Side-chain chemistry of a minibinder against a bacterial Uma2 family endonuclease

How does a small protein grip a surface where charged and greasy side chains lie next to each other? That is the problem at this site on a bacterial Uma2 family endonuclease. Covering hydrocarbon is generally favorable, but covering a charge strips away its water, and the binder has to repay that cost. Every structure and outcome here comes from computation, with nothing measured by experiment.

Here is the target: MGLAYSEKYTVDDHSLWEGDWELVHGEAYAMSPSPLYDHQYTSGKIFRQLDEQLDDCSQCHAVIETDVEFSDNTVVRPDCMVICYEPEDKLIKAPEIVFEVISKSTAKRDEILKFDLYQNEAVKFYTLVYPEHKKAKLYQLIDFKYKKIGDFSDESYSFDLVDCEIQFDFGFIWRR

And here is the starting binder: EIKFTKEQLQALFAAHEVAAQENSEKFWEALDEDKNGPAYNPYDEQSIIYTEIYSLLREAEEQ

Backbone model:
């Protein structure tokens, strides 16, 4: 048997559901229908920087809150991401950069399940953002494994995309 | 060579979930105590190990 454990749901099932859901290896996870202000504020500030810096980049685009279908049993909705391909109606290719804005209620999902997922799907940069603590962890995919680049609060980091560059300032994403 | 039955894998996933949840709670406690950002958080490093274990359990389940 190709799969050792039965999977509960498919992306086709997911497409029929009401509400906001993620599907990881066939298991359904509810998304918050009304995220708290700090989460949305931080996500918006991340998107603003990404989008502004990609205005002159024809190959890469900043995207918010859009489903990414990795397989017939896996679909997630990253808070913010960068894709370096021309999108169609569905996003079915791995993003280059993913930002997840973490809450205690979703921490295990983002720190373990999605960490493993993004690593296996070859997402080049994964940033876990902790707004309550004004800290972020940044990982880069090197030799098929995430290696930690560092912990960030008010530092800057240059995301070097093949034909584009993003000078990301972590100090500008936190709530005042 | 070590092989697991389906029931053993289910038990390992359940045990893994409890341990990973506990590690995540400790990670958050360490963050709450460090206002300037930790230079080192052992629960952050342990989270990577739990991710590696999760990946291995997924591979075993798929076979």
């Amino acid at each position: 048997m190709g799969l050792a454990y039965s999977e509960k749901y498919t992306v086709d099932d997911h497409s029929l559901w009401e509400g906001d859901w993620e599907l990881v290896h066939g298991e359904a996870y509810a998304m918050s229908p009304s995220p708290l202000y700090d989460h949305q504020y931080t996500s918006g500030k991340i998107f603003r920087q990404l989008d502004e810096q990609l205005d002159d980049c024809s190959q890469c685009h900043a995207v918010i809150e859009t489903d990414v279908e990795f397989s017939d049993n896996t679909v997630v909705r990253p808070d913010c991401m960068v894709i370096c391909y021309e999108p169609e109606d569905k996003l079915i290719k791995a993003p280059e950069i993913v930002f997840e804005v973490i809450s205690k209620s979703t921490a295990k999902r983002d720190e373990i399940l999605k960490f493993d997922l993004y690593q296996n799907e070859a997402v080049k940069f994964y940033t876990l953002v902790y707004p309550e603590h004004k800290k972020a962890k940044l990982y880069q995919l090197i030799d098929f494994k995430y290696k930690k680049i560092g912990d960030f609060s008010d530092e800057s980091y240059s995301f070097d995309l093949v034909d584009c560059e993003i000078q990301f300032d972590f100090g500008f994403i936190w709530r005042r | 060579e070590i092989k697991f039955t389906k029931e053993q894998l289910q038990a390992l996933f359940a045990a893994h979930e409890v341990a990973a949840q506990e590690n995540s709670e400790k990670f958050w406690e360490a963050l709450d105590e460090d206002k300037n950002g930790p230079a080192y958080n052992p629960y952050d490093e342990q989270s990577i190990i739990y991710t590696e274990i999760y990946s291995l359990l997924r591979e075993a389940e798929e076979q």

The binder has 63 residues and meets the target with two helices. Helix 1 lies against target residues including K108, Y130 and H133, while helix 2 covers I112, F115 and D116 and reaches K137. We compare each variant with the baseline, meaning the best design so far.

We begin with D44M, in helix 2, which underperforms the starting design in silico by a wide margin. The aspartate forms salt bridges with target K137 and K148 and a hydrogen bond to Y139, although it sits near the like-charged D151. Methionine has no charge to offer those lysines. The variant cannot be placed reliably on the target, so blaming the missing salt bridges is an inference.

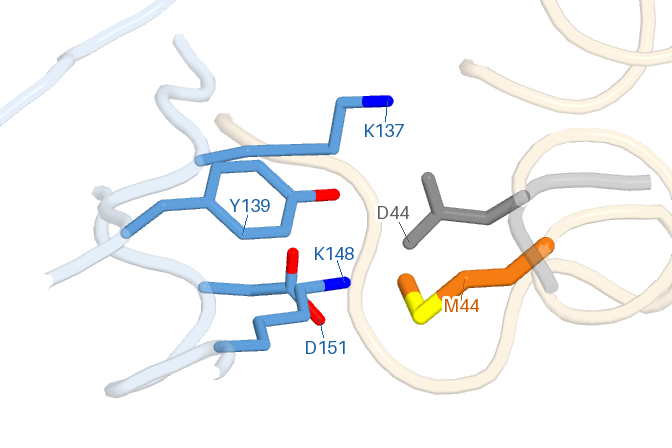
D44M, overlaid on the baseline's pose near target K137, Y139, K148 and D151, with the old side chain gray, the new one orange and target residues blue. Here and below, any dashes link polar atoms that lie close in one sampled model; only those that persist from model to model count as bonds in the text.

Y54V, further along helix 2, also underperforms badly. The tyrosine rests against target I112, L113 and D116. With valine there is no dependable model of the complex, but such a short side chain probably cannot span that patch.

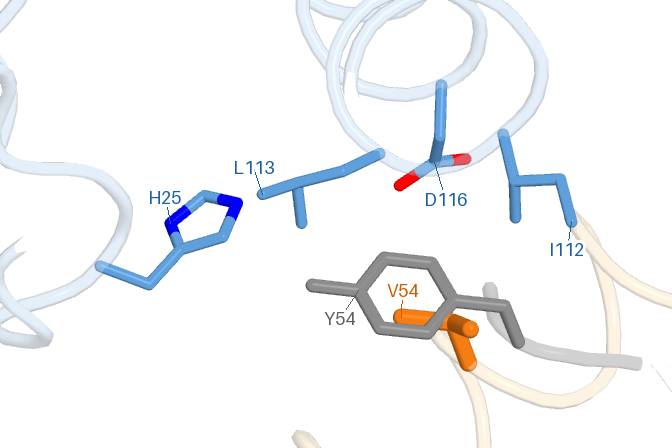
Y54V beside target H25, I112, L113 and D116.

E17D, in helix 1, outperforms the starting design and becomes the baseline. Glutamate both lies against target K108 and forms a salt bridge with it; aspartate, one methylene shorter, keeps just the bridge. Elsewhere, binder W28 gains a hydrogen bond to target E111, while binder D32 comes near the like-charged target E132. The shorter acid may let the helix settle differently.

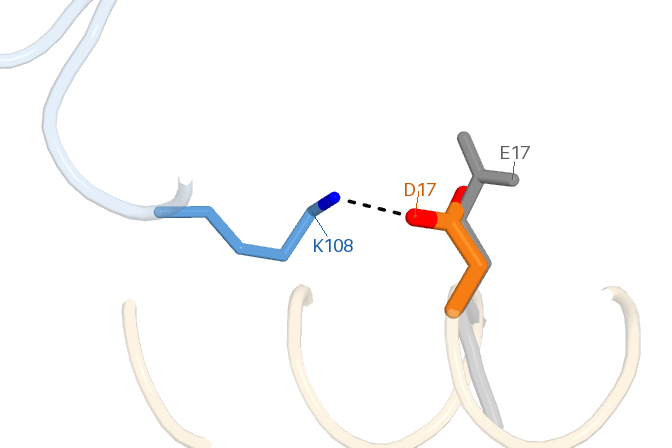
E17D beside target K108.

Reversing a helix 1 charge with D32K gives a variant that underperforms. Lysine removes the repulsion with target E132, but trades a hydrogen bond to H133 for simple packing. Binder L31 picks up target K135, and binder W28 loses its bond to target E111. The lost hydrogen bonds seem to outweigh the gains.

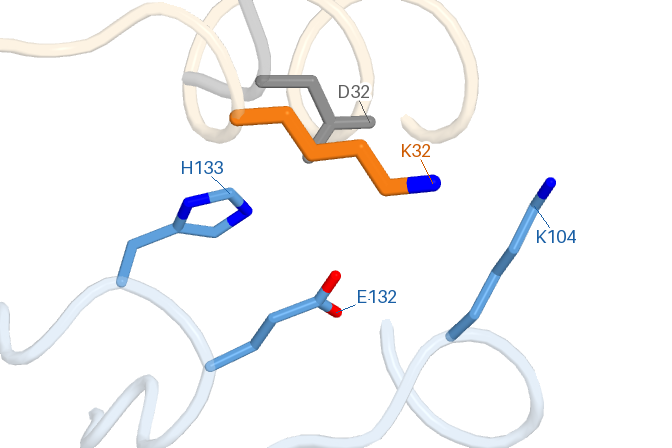
D32K near target K104, E132 and H133.

S47Y, in helix 2, underperforms as well. Serine only grazes target E111 and I112, whereas tyrosine presses against both, and the hydrogen bond from binder W28 to E111 disappears. Perhaps the ring crowds the glutamate, a reminder that added contact can carry a cost.

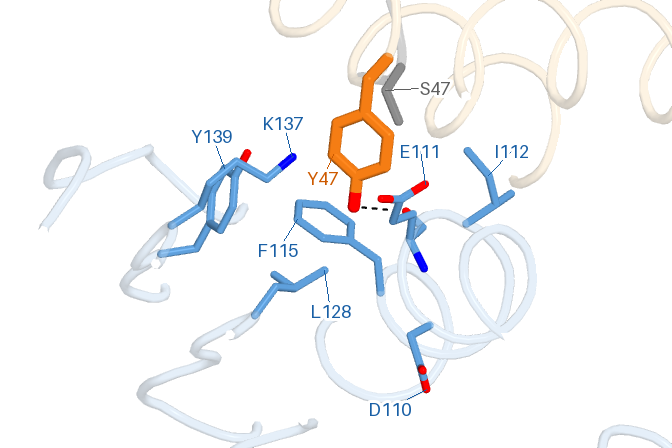
S47Y among target residues including E111, I112 and F115.

With L31A, in helix 1, the design underperforms severely. Leucine sits against the rings of target Y130 and H133, while alanine scarcely reaches the histidine. Binder W28 also loses its bond to target E111, and binder T51 its contact with target D116, suggesting that the leucine helps seat both helices.

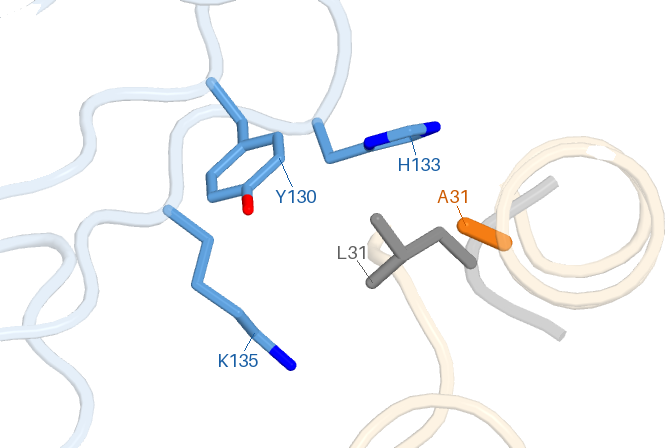
L31A facing target Y130, H133 and K135.

T51V, in helix 2, outperforms the baseline in silico. Threonine touches target F115 and D116; valine keeps both and adds I112. The two side chains have nearly the same shape, so the likely benefit is a methyl in place of a hydroxyl against a largely nonpolar patch. We carry T51V forward with E17D.

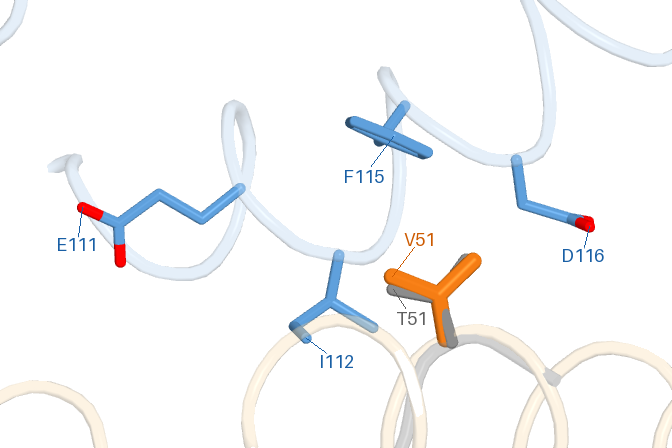
T51V beside target E111, I112, F115 and D116.

Next is N41K, also in helix 2, which outperforms E17D+T51V and joins the baseline. Neither asparagine nor lysine makes a lasting contact with the target here. However, binder K35, in the loop, gains a hydrogen bond to the backbone of target H133, and its own backbone bonds to target K135. Binder Y40 gains a hydrogen bond to target D151, while binder L31 leaves target Y130. The benefit appears indirect, and the contacts do not reveal how lysine brings it about.

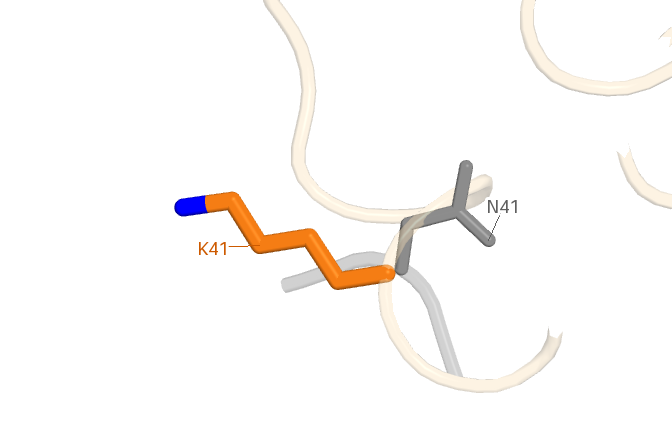
N41K, with no target residue near enough to draw.

D44W underperforms by a large margin. Tryptophan lies against target Y130, K135, A136, K137 and D151, and even hydrogen-bonds to D151. But the salt bridges to target K137 and K148 are gone, as are the bonds from binder K35 to target H133 and binder Y40 to target D151. Taken with methionine, this suggests that bulk cannot replace the negative charge here.

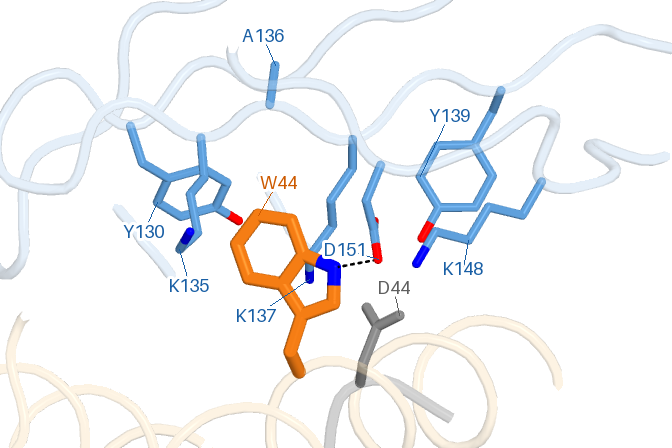
D44W among target residues including Y130, K135, K137, K148 and D151.

E52R, in helix 2, performs on a par with the baseline and is not kept. The glutamate has no consistent partner, and arginine lands near the like-charged target K145. Any repulsion is apparently too mild to matter.

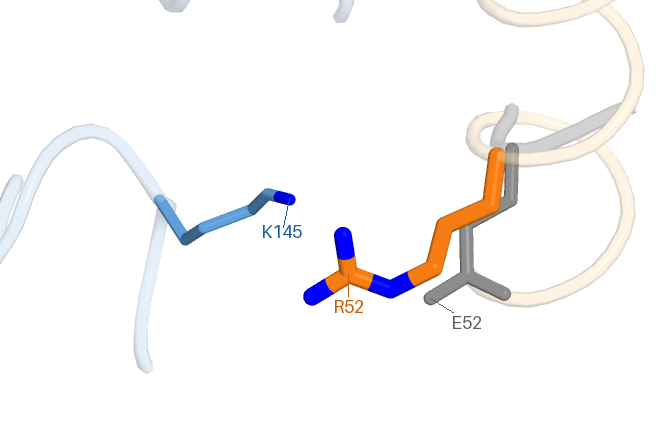
E52R near target K145.

D17T underperforms heavily. The aspartate pairs with target K108, whereas the threonine variant has no trustworthy placement. Since both acids form that salt bridge, losing the charge is a plausible cause, although threonine's poorer fit in helices could contribute.

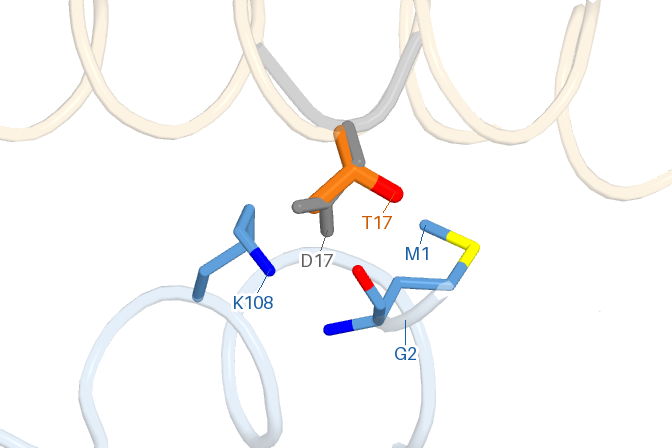
D17T, overlaid on the baseline's pose near target M1, G2 and K108.

E59K, late in helix 2, roughly matches the baseline, which stays as it is. Neither side chain engages the target steadily. A salt bridge appears between binder E52 and target K145, without evident benefit.

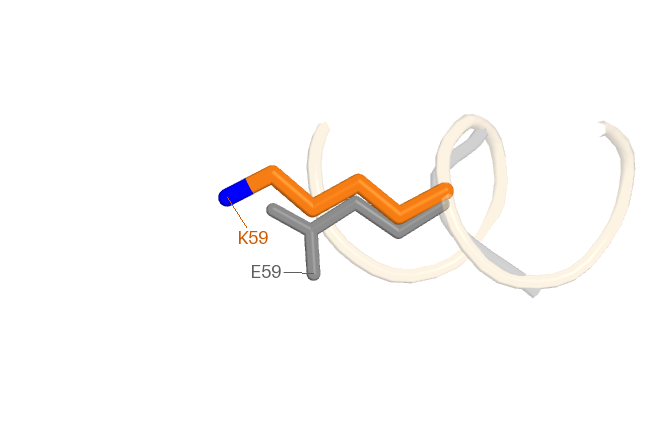
E59K, with no target residue within drawing range.

V51I underperforms in silico. Isoleucine touches the same target residues as valine, I112, F115 and D116, while binder Q21 loses contact with target K108. The extra carbon may nudge the binder out of place, so this position seems to prefer a side chain both nonpolar and compact.

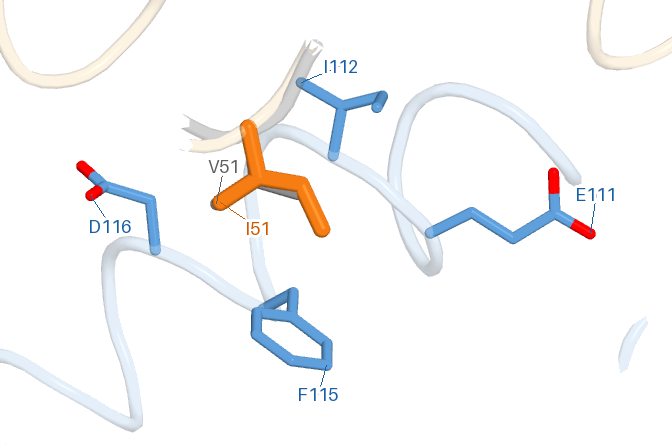
V51I beside target E111, I112, F115 and D116.

In helix 1, Q21W underperforms the baseline. Glutamine lies along target K108, but tryptophan, for all its size, only brushes it. Binder D17 now packs against that lysine, apparently without making up the difference.

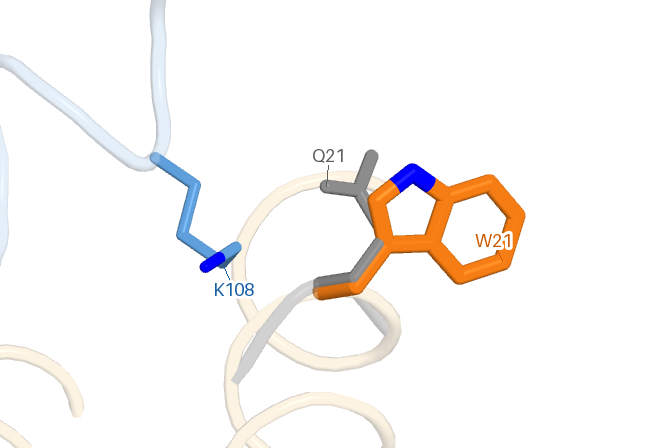
Q21W near target K108.

Q21Y likewise underperforms. Tyrosine holds no stable target contact, and binder D17 again closes in on target K108. Both results suggest that a slender, flexible side chain fits alongside this lysine better than a rigid ring.

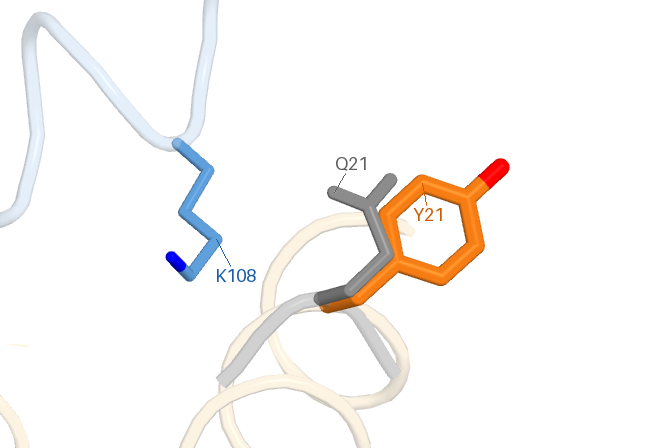
Q21Y near target K108.

The Y54K variant underperforms by a long way. Where tyrosine covers target I112, L113 and D116, lysine merely skims L113 and forms no salt bridge with D116. Binder S55 loses its hydrogen bond to target D116, binder K35 its bond to target H133, and binder Q21 its contact with target K108. As with valine, the broad ring is probably what is missed.

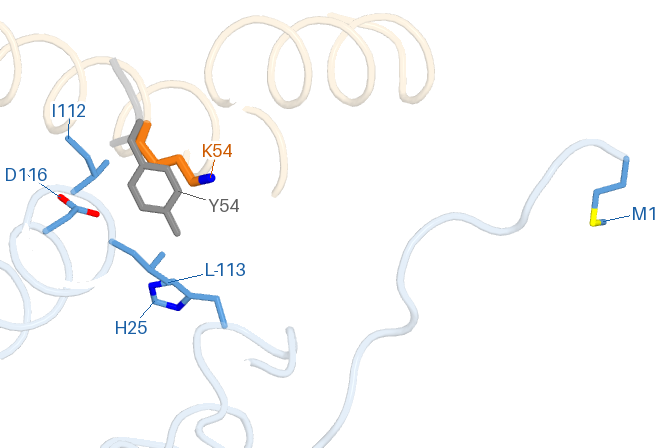
Y54K near target residues including I112, L113 and D116.

W28F, in helix 1, outperforms the baseline in silico and is kept. Tryptophan contacts target I102, S103, K104, A107, Y130 and H133. Phenylalanine gives up I102 and S103 and retains the rest. The smaller ring may sit more comfortably, though the contacts alone do not explain the gain.

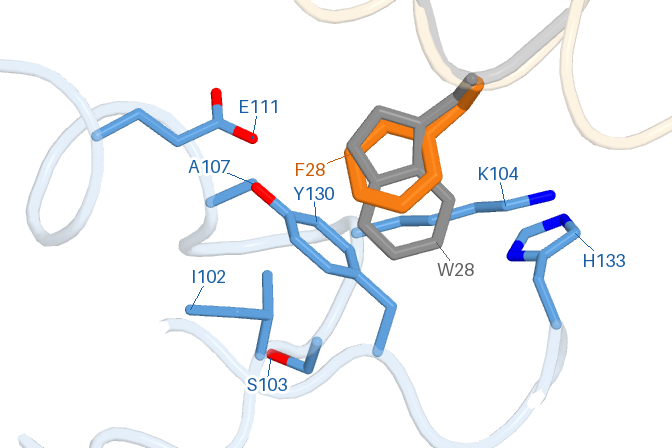
W28F among target residues including I102, K104, A107, Y130 and H133.

The best design overall is therefore E17D+W28F+N41K+V51 in its final side chains, reached through the mutations E17D+W28F+N41K+T51V, and it far outperforms the start in silico. Here is its sequence: EIKFTKEQLQALFAAHDVAAQENSEKFFEALDEDKNGPAYKPYDEQSIIYVEIYSLLREAEEQ

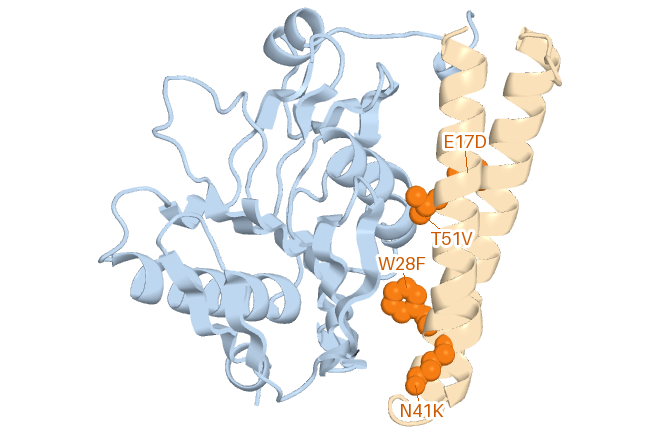
The final complex, with the target pale blue, the binder pale orange and the side chains that differ from the start as orange spheres.

So what does this target want? The predictions favor acids facing its lysines: aspartate at binder position 17 for target K108, and at position 44 for target K137 and K148. They also favor well-sized packing groups. On helix 1, phenylalanine at 28 and leucine at 31 meet the surface around target H133. On helix 2, valine at 51 and tyrosine at 54 cover the patch around target I112 and D116. Glutamine is preferred to large rings at binder position 21, aspartate to lysine at 32, and lysine to asparagine at 41, apparently for indirect reasons.

The predictions argue against neutralizing the acids at binder positions 17 and 44, shrinking 31, removing the ring at 54, or adding bulk at 21, 47 or 51. Charge reversals at 52 and 59 make little difference. In these models, having the matching charge and size at each spot counts for more than simply touching more of the target.